Fitting a nanobody to peptidase M23

How can one binding surface satisfy both greasy and polar neighbours? This site on peptidase M23, from Micromonosporaceae, mixes prolines, valines and aromatic rings with amides, a carboxylate and exposed backbone. A binder must cover the hydrocarbon without leaving buried polar groups short of partners.

Target sequence: MQTENAAAIIRAGAKNGVPERGMIIAVATAMQESTLLNRASEVLPESKQYPHQGTGWDHDSVGLFQQRTSTGWGPVASLMQPEYAATKFYQGLLQVPGWDQMPLTYAAQAVQVSAYPEAYAKHEGAATAIVRALLQQGVTNG

Starting nanobody: QVQLQESGGGLVQPGGSLRLSCAASGTSSFIYFSGWYRQAPGKERELVASIGFLGRTYYAESVEGRFTISRDNVKNTLYLQMNSLKPEDTAMYYCRDFFAKSWGQGTQVTVSS

The two are predicted to dock like this:
């Protein structure tokens, strides 16, 4: 499940012209937000009607990136789709000036605005390894 | 040199309101991610509210629904509207430019009956 979800994030990145650095930032963000599981929300019963891996209780946060429909990320149905959620994250990331030149955790936080601004940094190594392995396996050749 | 100057603190009765301001200068990073922290006597500094580059906001659970963060990117100024204040909100409030790792000097908010 987690590898398939990482692959979905990488495919969305390729489709949107996002370089490897952006894919690494996105995967690290999802590692922090959801442990790379496509979570539904117990606060939003609708979210549980879509394919999901586990649930959470943090408001209407759903999916790999724990995005909230109430804060303008998109419809619940769409946010429960891994590639859609990743696309919304990338759209935000690419608007941050210098996102590819700053520490990963700052780029992620500029988009996600979490309670723990530096929490993404610990995932950089694992995210780098996963992204490079999946790109080498040709995950975007579909 | 980054300079952050908080203002707007004061003494207020429970249920009252205050609006804090933080004027930032010498920085191009304030608009990426900035926020308000507070530190009550004997406690660690805690994040109260923050705002990212795209305008999305975060609030600590203890202040959600009562506090509103906003930022004027033209003036490089961060605001915190504090409504329905409680004695538990008594603290020194600090503005932070996260990317510059800079703090202001703080402004005292005291809520007492």
């Amino acid at each position: 499940m987690q590898t398939e979800n990482a692959a979905a994030i990488i495919r969305a990145g390729a489709k949107n012209g996002v370089p490897e650095r952006g894919m690494i930032i996105a995967v690290a963000t999802a590692m922090q937000e959801s442990t790379l599981l496509n979570r539904a929300s117990e606060v939003l019963p609708e979210s549980k009607q879509y394919p999901h891996q586990g649930t959470g209780w943090d408001h209407d946060s759903v999916g790999l990136f724990q995005q909230r429909t109430s804060t303008g990320w998109g419809p619940v149905a769409s946010l429960m789709q891994p590639e859609y959620a990743a696309t919304k994250f990338y759209q935000g990331l690419l608007q941050v000036p210098g996102w590819d030149q700053m520490p990963l955790t700052y780029a992620a936080q500029a988009v996600q605005v979490s309670a723990y601004p530096e929490a993404y940094a610990k995932h950089e190594g694992a995210a780098t390894a996963i992204v490079r392995a999946l790109l080498q396996q040709g995950v975007t050749n579909g | 040199q980054v300079q952050l100057q908080e203002s707007g603190g004061g003494l207020v009765q429970p249920g009252g309101s205050l609006r804090l301001s933080c004027a930032a200068s010498g920085t191009s990073s304030f608009i990426y991610f900035s926020g308000w922290y507070r530190q009550a006597p004997g406690k660690e500094r805690e994040l109260v509210a923050s705002i990212g580059f795209l305008g999305r906001t975060y609030y600590a659970e203890s202040v959600e629904g009562r506090f509103t963060i906003s930022r004027d990117n033209v003036k490089n100024t961060l605001y915190l509207q504090m409504n329905s204040l409680k004695p538990e909100d008594t603290a020194m409030y600090y503005c932070r430019d996260f990317f510059a790792k800079s703090w202001g000097q703080g402004t005292q908010v005291t809520v007492s009956s």

Numbering runs sequentially along each chain, and CDR1 to CDR3 are the nanobody's variable loops. All structures and changes in binding here come from computation, not experiment. Each substitution is made in the current lead, initially the starting nanobody.

Problem. The binder's Leu54, in CDR2, rests against the target's helical Gly92 and Gln95. Would L54F make the binder better?

Solution. Probably not; it looks far worse. No reliable binding arrangement emerges, perhaps because a rigid ring cannot fit against the helix as leucine does.

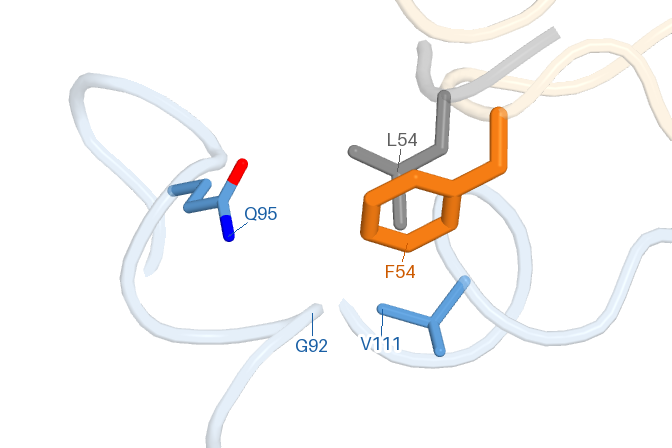
L54F beside target Gly92, Gln95 and Val111, with the old side chain gray, the new one orange and target residues blue. The close-ups each come from a single predicted structure, whose polar contacts are dashed; some don't hold up in repeat predictions, and the text doesn't count them.

Problem. In CDR2, Phe53 covers target Gln95, Val96 and Pro97 and forms a backbone-to-backbone hydrogen bond with target Ala110. True or false: F53R weakens predicted binding.

Solution. True, and greatly. The variant cannot be placed with confidence. A charged, flexible arginine probably covers valine and proline poorly.

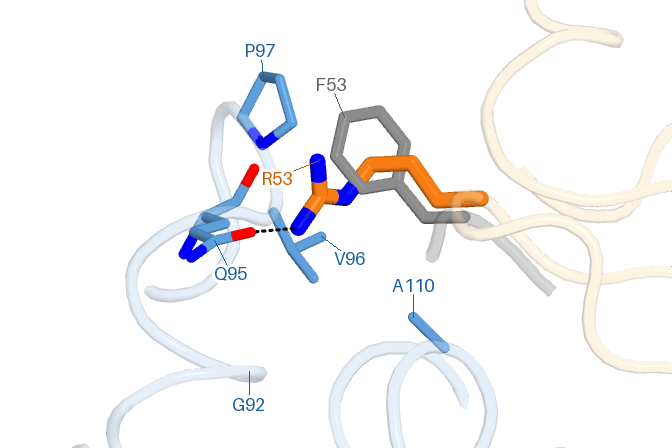
F53R with target Gln95, Val96, Pro97 and Ala110.

Problem. F53W puts a larger aromatic where Phe53 meets that same patch. Would this variant be expected to lose grip?

Solution. Yes, its predicted grip loosens sharply, and its position becomes uncertain. Aromatic character alone seems insufficient, so the ring's dimensions may matter too.

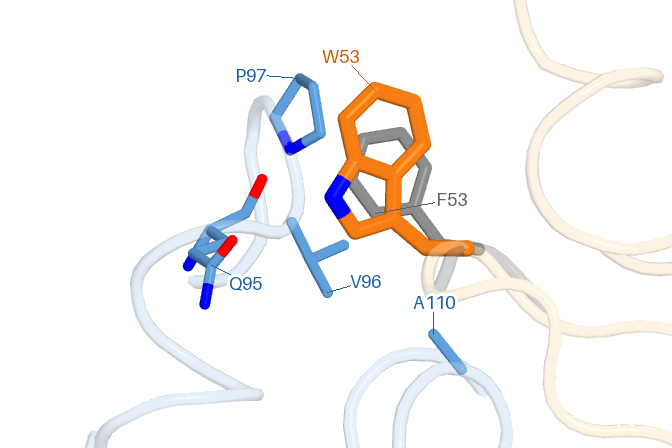
F53W with target Gln95, Val96, Pro97 and Ala110.

Problem. L54Y introduces a phenol where the binder's leucine touches target Gly92 and Gln95. Is it an upgrade?

Solution. No, it is a large predicted downgrade, with no dependable contacts to inspect. Tyrosine likely shares phenylalanine's shape problem, which a hydroxyl does not remedy.

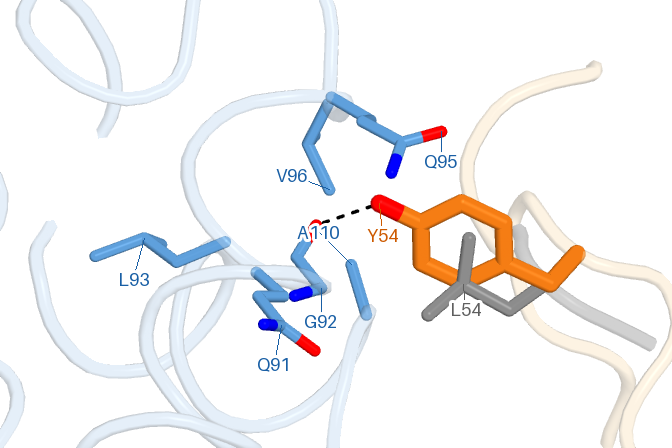
L54Y with target Gln91, Gly92 and Gln95.

Problem. Tyr32, in CDR1, lies against target Val96 and Pro97 and hydrogen-bonds to that proline's backbone. Would Y32T improve the binder?

Solution. Probably not; it looks much worse, and the modelled complex is unreliable. Threonine keeps a hydroxyl but presumably lacks the reach and broad face that tyrosine uses here.

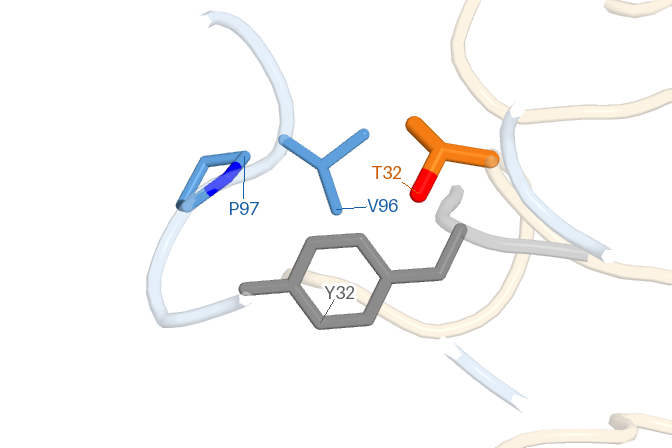
Y32T laid onto the earlier design's pose, with target Val96 and Pro97.

Problem. Arg56, in CDR2, leans on target Trp73. True or false: R56D makes the nanobody a weaker predicted binder.

Solution. True, far weaker, with no convincing placement. Arginine's long chain and flat cationic tip suit an aromatic neighbour, and short, anionic aspartate probably cannot stand in for them.

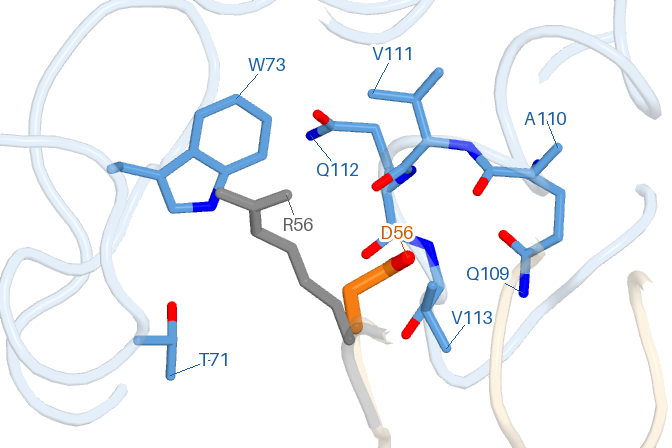
R56D laid onto the earlier design's pose, with target Thr71, Trp73 and Val113.

Problem. Gly52, in CDR2, only grazes target Ala110 and Val113. If the G52F variant were made, would it be expected to lose grip?

Solution. Yes, the computed loss is large, and no trustworthy arrangement remains. Sparse contact need not mean spare room: the ring may crowd the interface, or the loop may need glycine's flexibility.

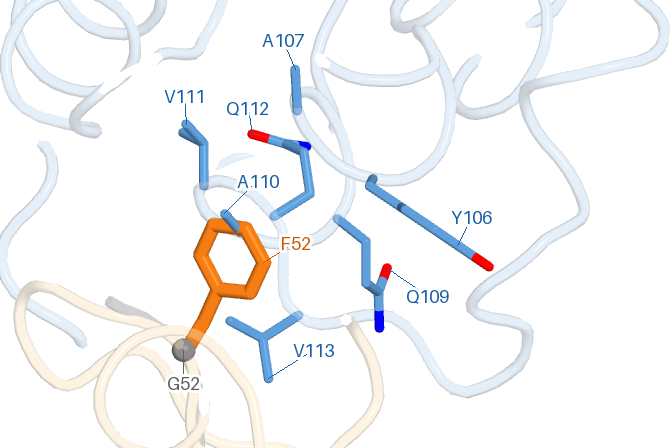
G52F laid onto the earlier design's pose, with target Ala110 and Val113.

Problem. Phe33, in CDR1, sits against target Gln109 and Pro117. Is F33Y, which adds a hydroxyl, an upgrade?

Solution. Yes, a large predicted upgrade, and this design becomes the current lead. Tyr33 keeps both contacts, hydrogen-bonds to Gln109 and reaches target Val113. Elsewhere, binder Phe99 gains contact with Gln109, while binder Tyr58 loses target Ser114. The benefit probably comes from giving the amide a partner while preserving the ring's packing.

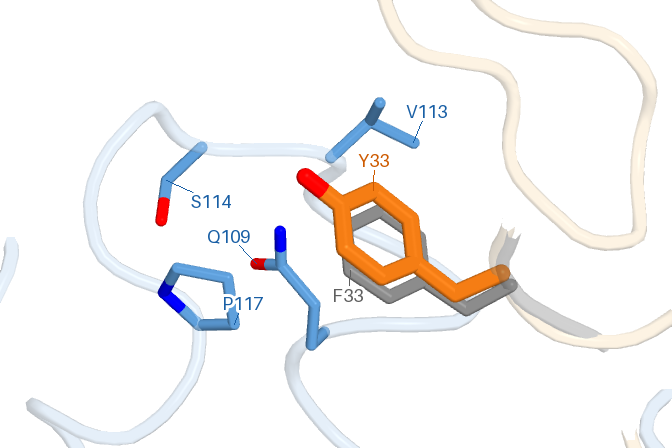
F33Y with target Gln109, Val113, Ser114 and Pro117.

Problem. L54V shortens the binder side chain that meets target Gly92 and Gln95. Would it make the current lead better?

Solution. Probably not; it looks far worse. Val54 retains Gln95 but loses Gly92, suggesting that hydrophobicity without leucine's reach is not enough.

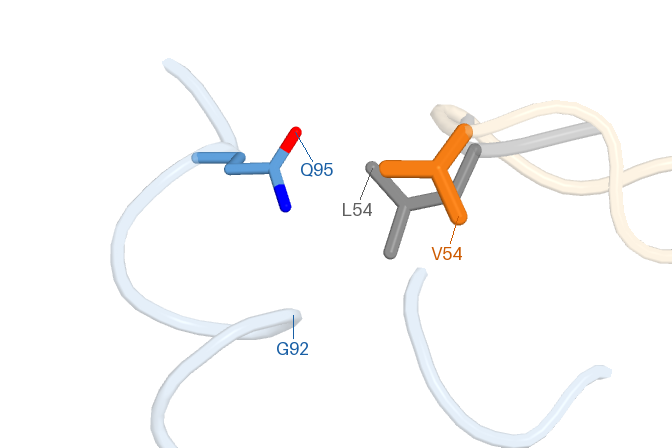
L54V with target Gly92 and Gln95.

Problem. In the current lead, Arg56 touches target Trp73 and also hydrogen-bonds to the backbone of target Thr71. True or false: R56W weakens modelled binding.

Solution. True, by a wide margin. Trp56 lies against target Thr71, Gly72 and Trp73, but the hydrogen bond disappears, and binder Phe99 leaves target Gln109. Broader packing apparently cannot replace arginine's polar interactions.

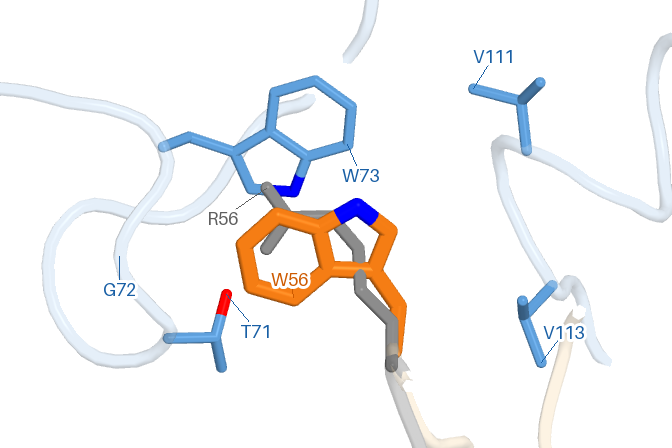
R56W with target Thr71, Gly72 and Trp73.

Problem. L54N replaces the leucine facing target Gly92 and Gln95 with a similarly branched amide. Would the predicted grip loosen?

Solution. Yes, it would. Asn54 makes no lasting target contact, and binder Phe99 loses target Gln109. The amide may prefer water to this surface. The contacts do not explain why the setback is milder than valine's.

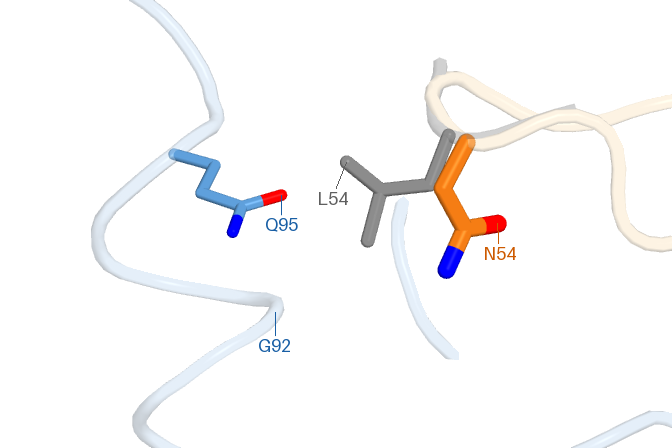
L54N with target Gly92 and Gln95.

Problem. R56S puts a small, neutral residue where arginine engages target Thr71 and Trp73. Is it an upgrade?

Solution. No, it is a steep computed downgrade. Ser56 touches target Val113 instead, and binder Phe99 again loses target Gln109. Serine is probably too short to reach arginine's partners.

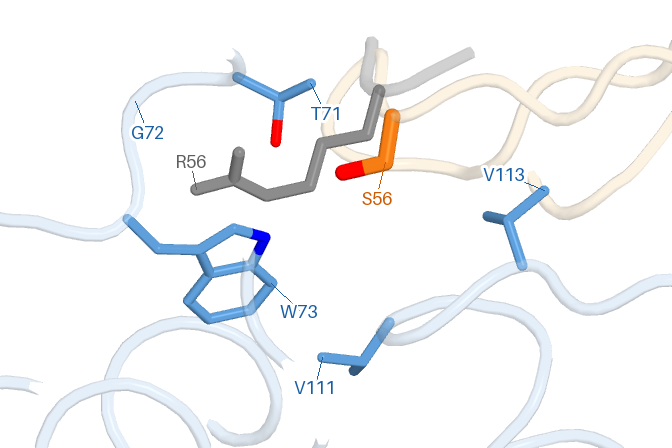
R56S with target Thr71, Trp73 and Val113.

Problem. The binder's Phe53 still covers target Gln95, Val96 and Pro97, with its backbone bonded to target Ala110. Would F53R help now that the binder carries Tyr33?

Solution. Probably not; it again looks far worse, without a credible bound position. The gain in CDR1 apparently cannot offset losing the phenyl ring.

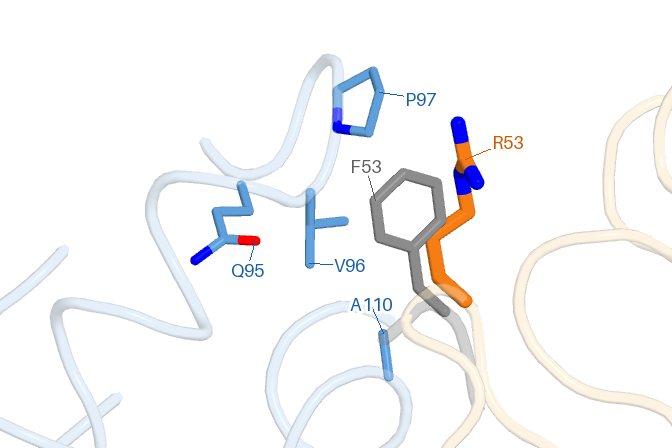
F53R with target Gln95, Val96, Pro97 and Ala110.

Problem. The binder's Tyr33 hydrogen-bonds to target Gln109 and nestles against Gln109, Val113 and Pro117. True or false: Y33Q weakens predicted binding.

Solution. True, severely. Gln33 still touches and hydrogen-bonds to Gln109 but gives up Val113 and Pro117. Binder Phe53 loses its backbone bond to target Ala110, and binder Phe98 loses contact with target Glu118, which gains a salt bridge to binder Lys101. The bond to Gln109 seems insufficient without the ring.

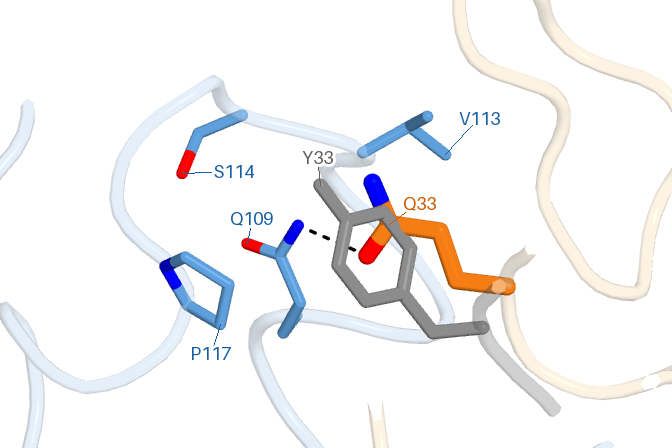
Y33Q with target Gln109, Val113 and Pro117.

Problem. Phe98, in CDR3, contacts target Pro117 and Glu118. If the F98H variant were made, would it be expected to lose grip?

Solution. No, its predicted grip tightens, and F33Y/F98H becomes the current lead. His98 stays against Pro117 and hydrogen-bonds to Glu118. Imidazole likely suits both neighbours, offering a flat face to the proline and a donor to the carboxylate.

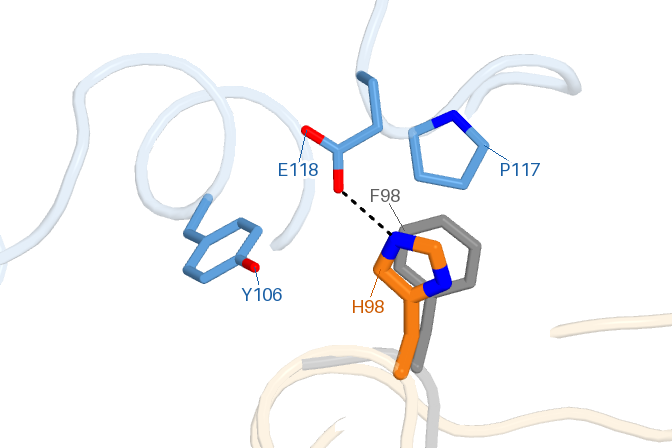
F98H with target Tyr106, Pro117 and Glu118.

Problem. Lys101, in CDR3, merely brushes target Tyr106. Is K101I an upgrade?

Solution. No, it is a predicted downgrade. Ile101 finds no steady partner on the target. Losing a positive charge in the vicinity of target Glu118 may matter, but the contacts offer no clear explanation.

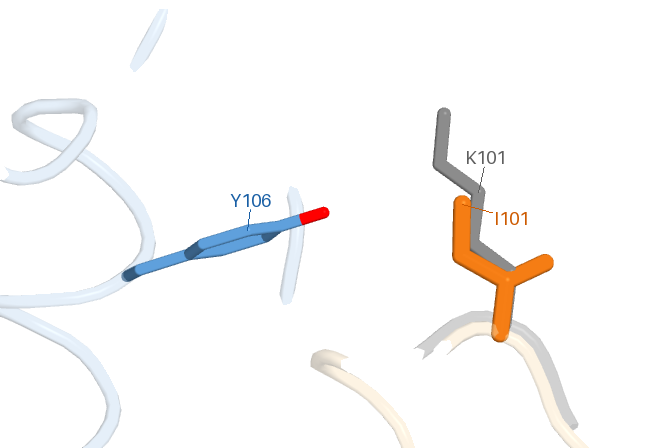
K101I with target Tyr106.

Problem. Y33F removes the hydroxyl bonded to target Gln109 from a ring that also touches target Val113 and Pro117. With His98 in the binder, would this reversal be an improvement?

Solution. Probably not; it looks much worse. Phe33 keeps the same packing partners, but the bond to Gln109 goes, as does the one from His98 to target Glu118. The hydroxyl may therefore also help align neighbouring interactions.

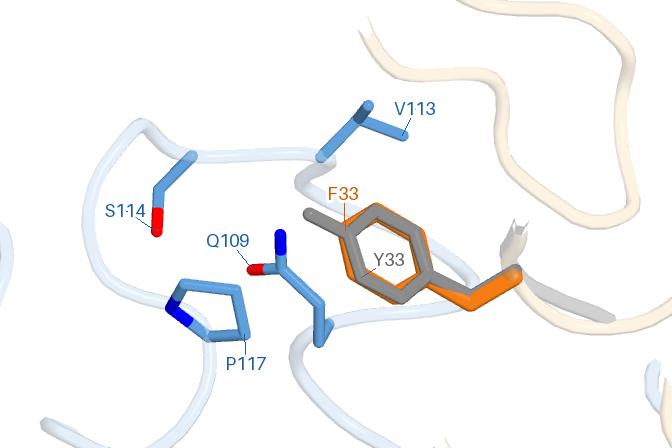
Y33F with target Gln109, Val113 and Pro117.

Problem. Phe99, in CDR3, presses against target Tyr106 and Gln109. True or false: F99V weakens computed binding.

Solution. True, it is predicted to be weaker. Val99 keeps Tyr106 but loses Gln109, probably because it is too small to span these neighbouring turns of helix.

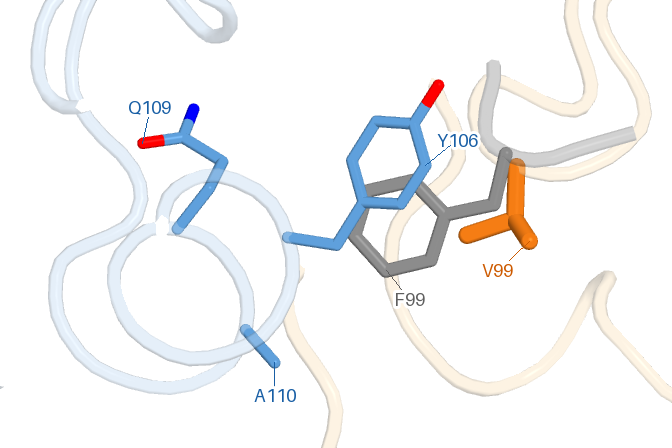
F99V with target Tyr106, Gln109 and Ala110.

The best design overall is F33Y/F98H, which has a confidently modelled interface and is predicted to bind far better than the starting nanobody.

Final sequence: QVQLQESGGGLVQPGGSLRLSCAASGTSSFIYYSGWYRQAPGKERELVASIGFLGRTYYAESVEGRFTISRDNVKNTLYLQMNSLKPEDTAMYYCRDHFAKSWGQGTQVTVSS

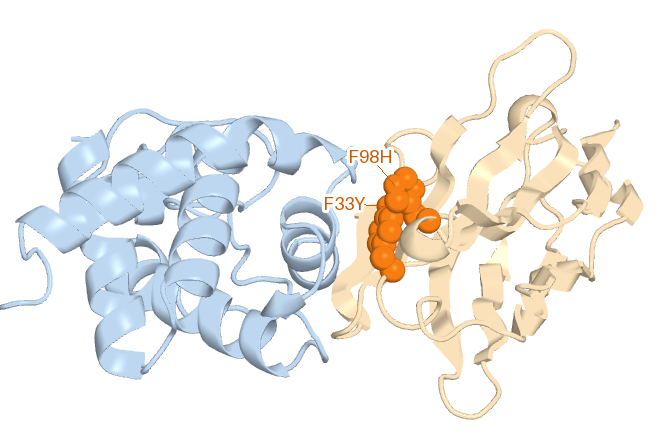
The whole final complex, with the target pale blue, the binder pale orange and the F33Y/F98H side chains as orange spheres.

Against this target, the predictions favor rings that pack while satisfying a polar neighbour. The binder's Tyr33 bonds to target Gln109 and its His98 to target Glu118, both resting on target Pro117, while its Tyr32 both covers target Pro97 and bonds to its backbone. Framework Leu47 and CDR2 Tyr58 touch target Ala115, though their importance is untested.

Elsewhere on the binder, the predictions favor glycine at 52, phenylalanine at 53 over target Val96 and Pro97, leucine at 54 against target Gly92 and Gln95, and arginine at 56 reaching target Thr71 and Trp73. They also favor keeping Phe99 and Lys101. They disfavor adding bulk or altering charge at these CDR2 positions, shortening side chains that bridge target residues, and trading a well-seated ring for a small polar group.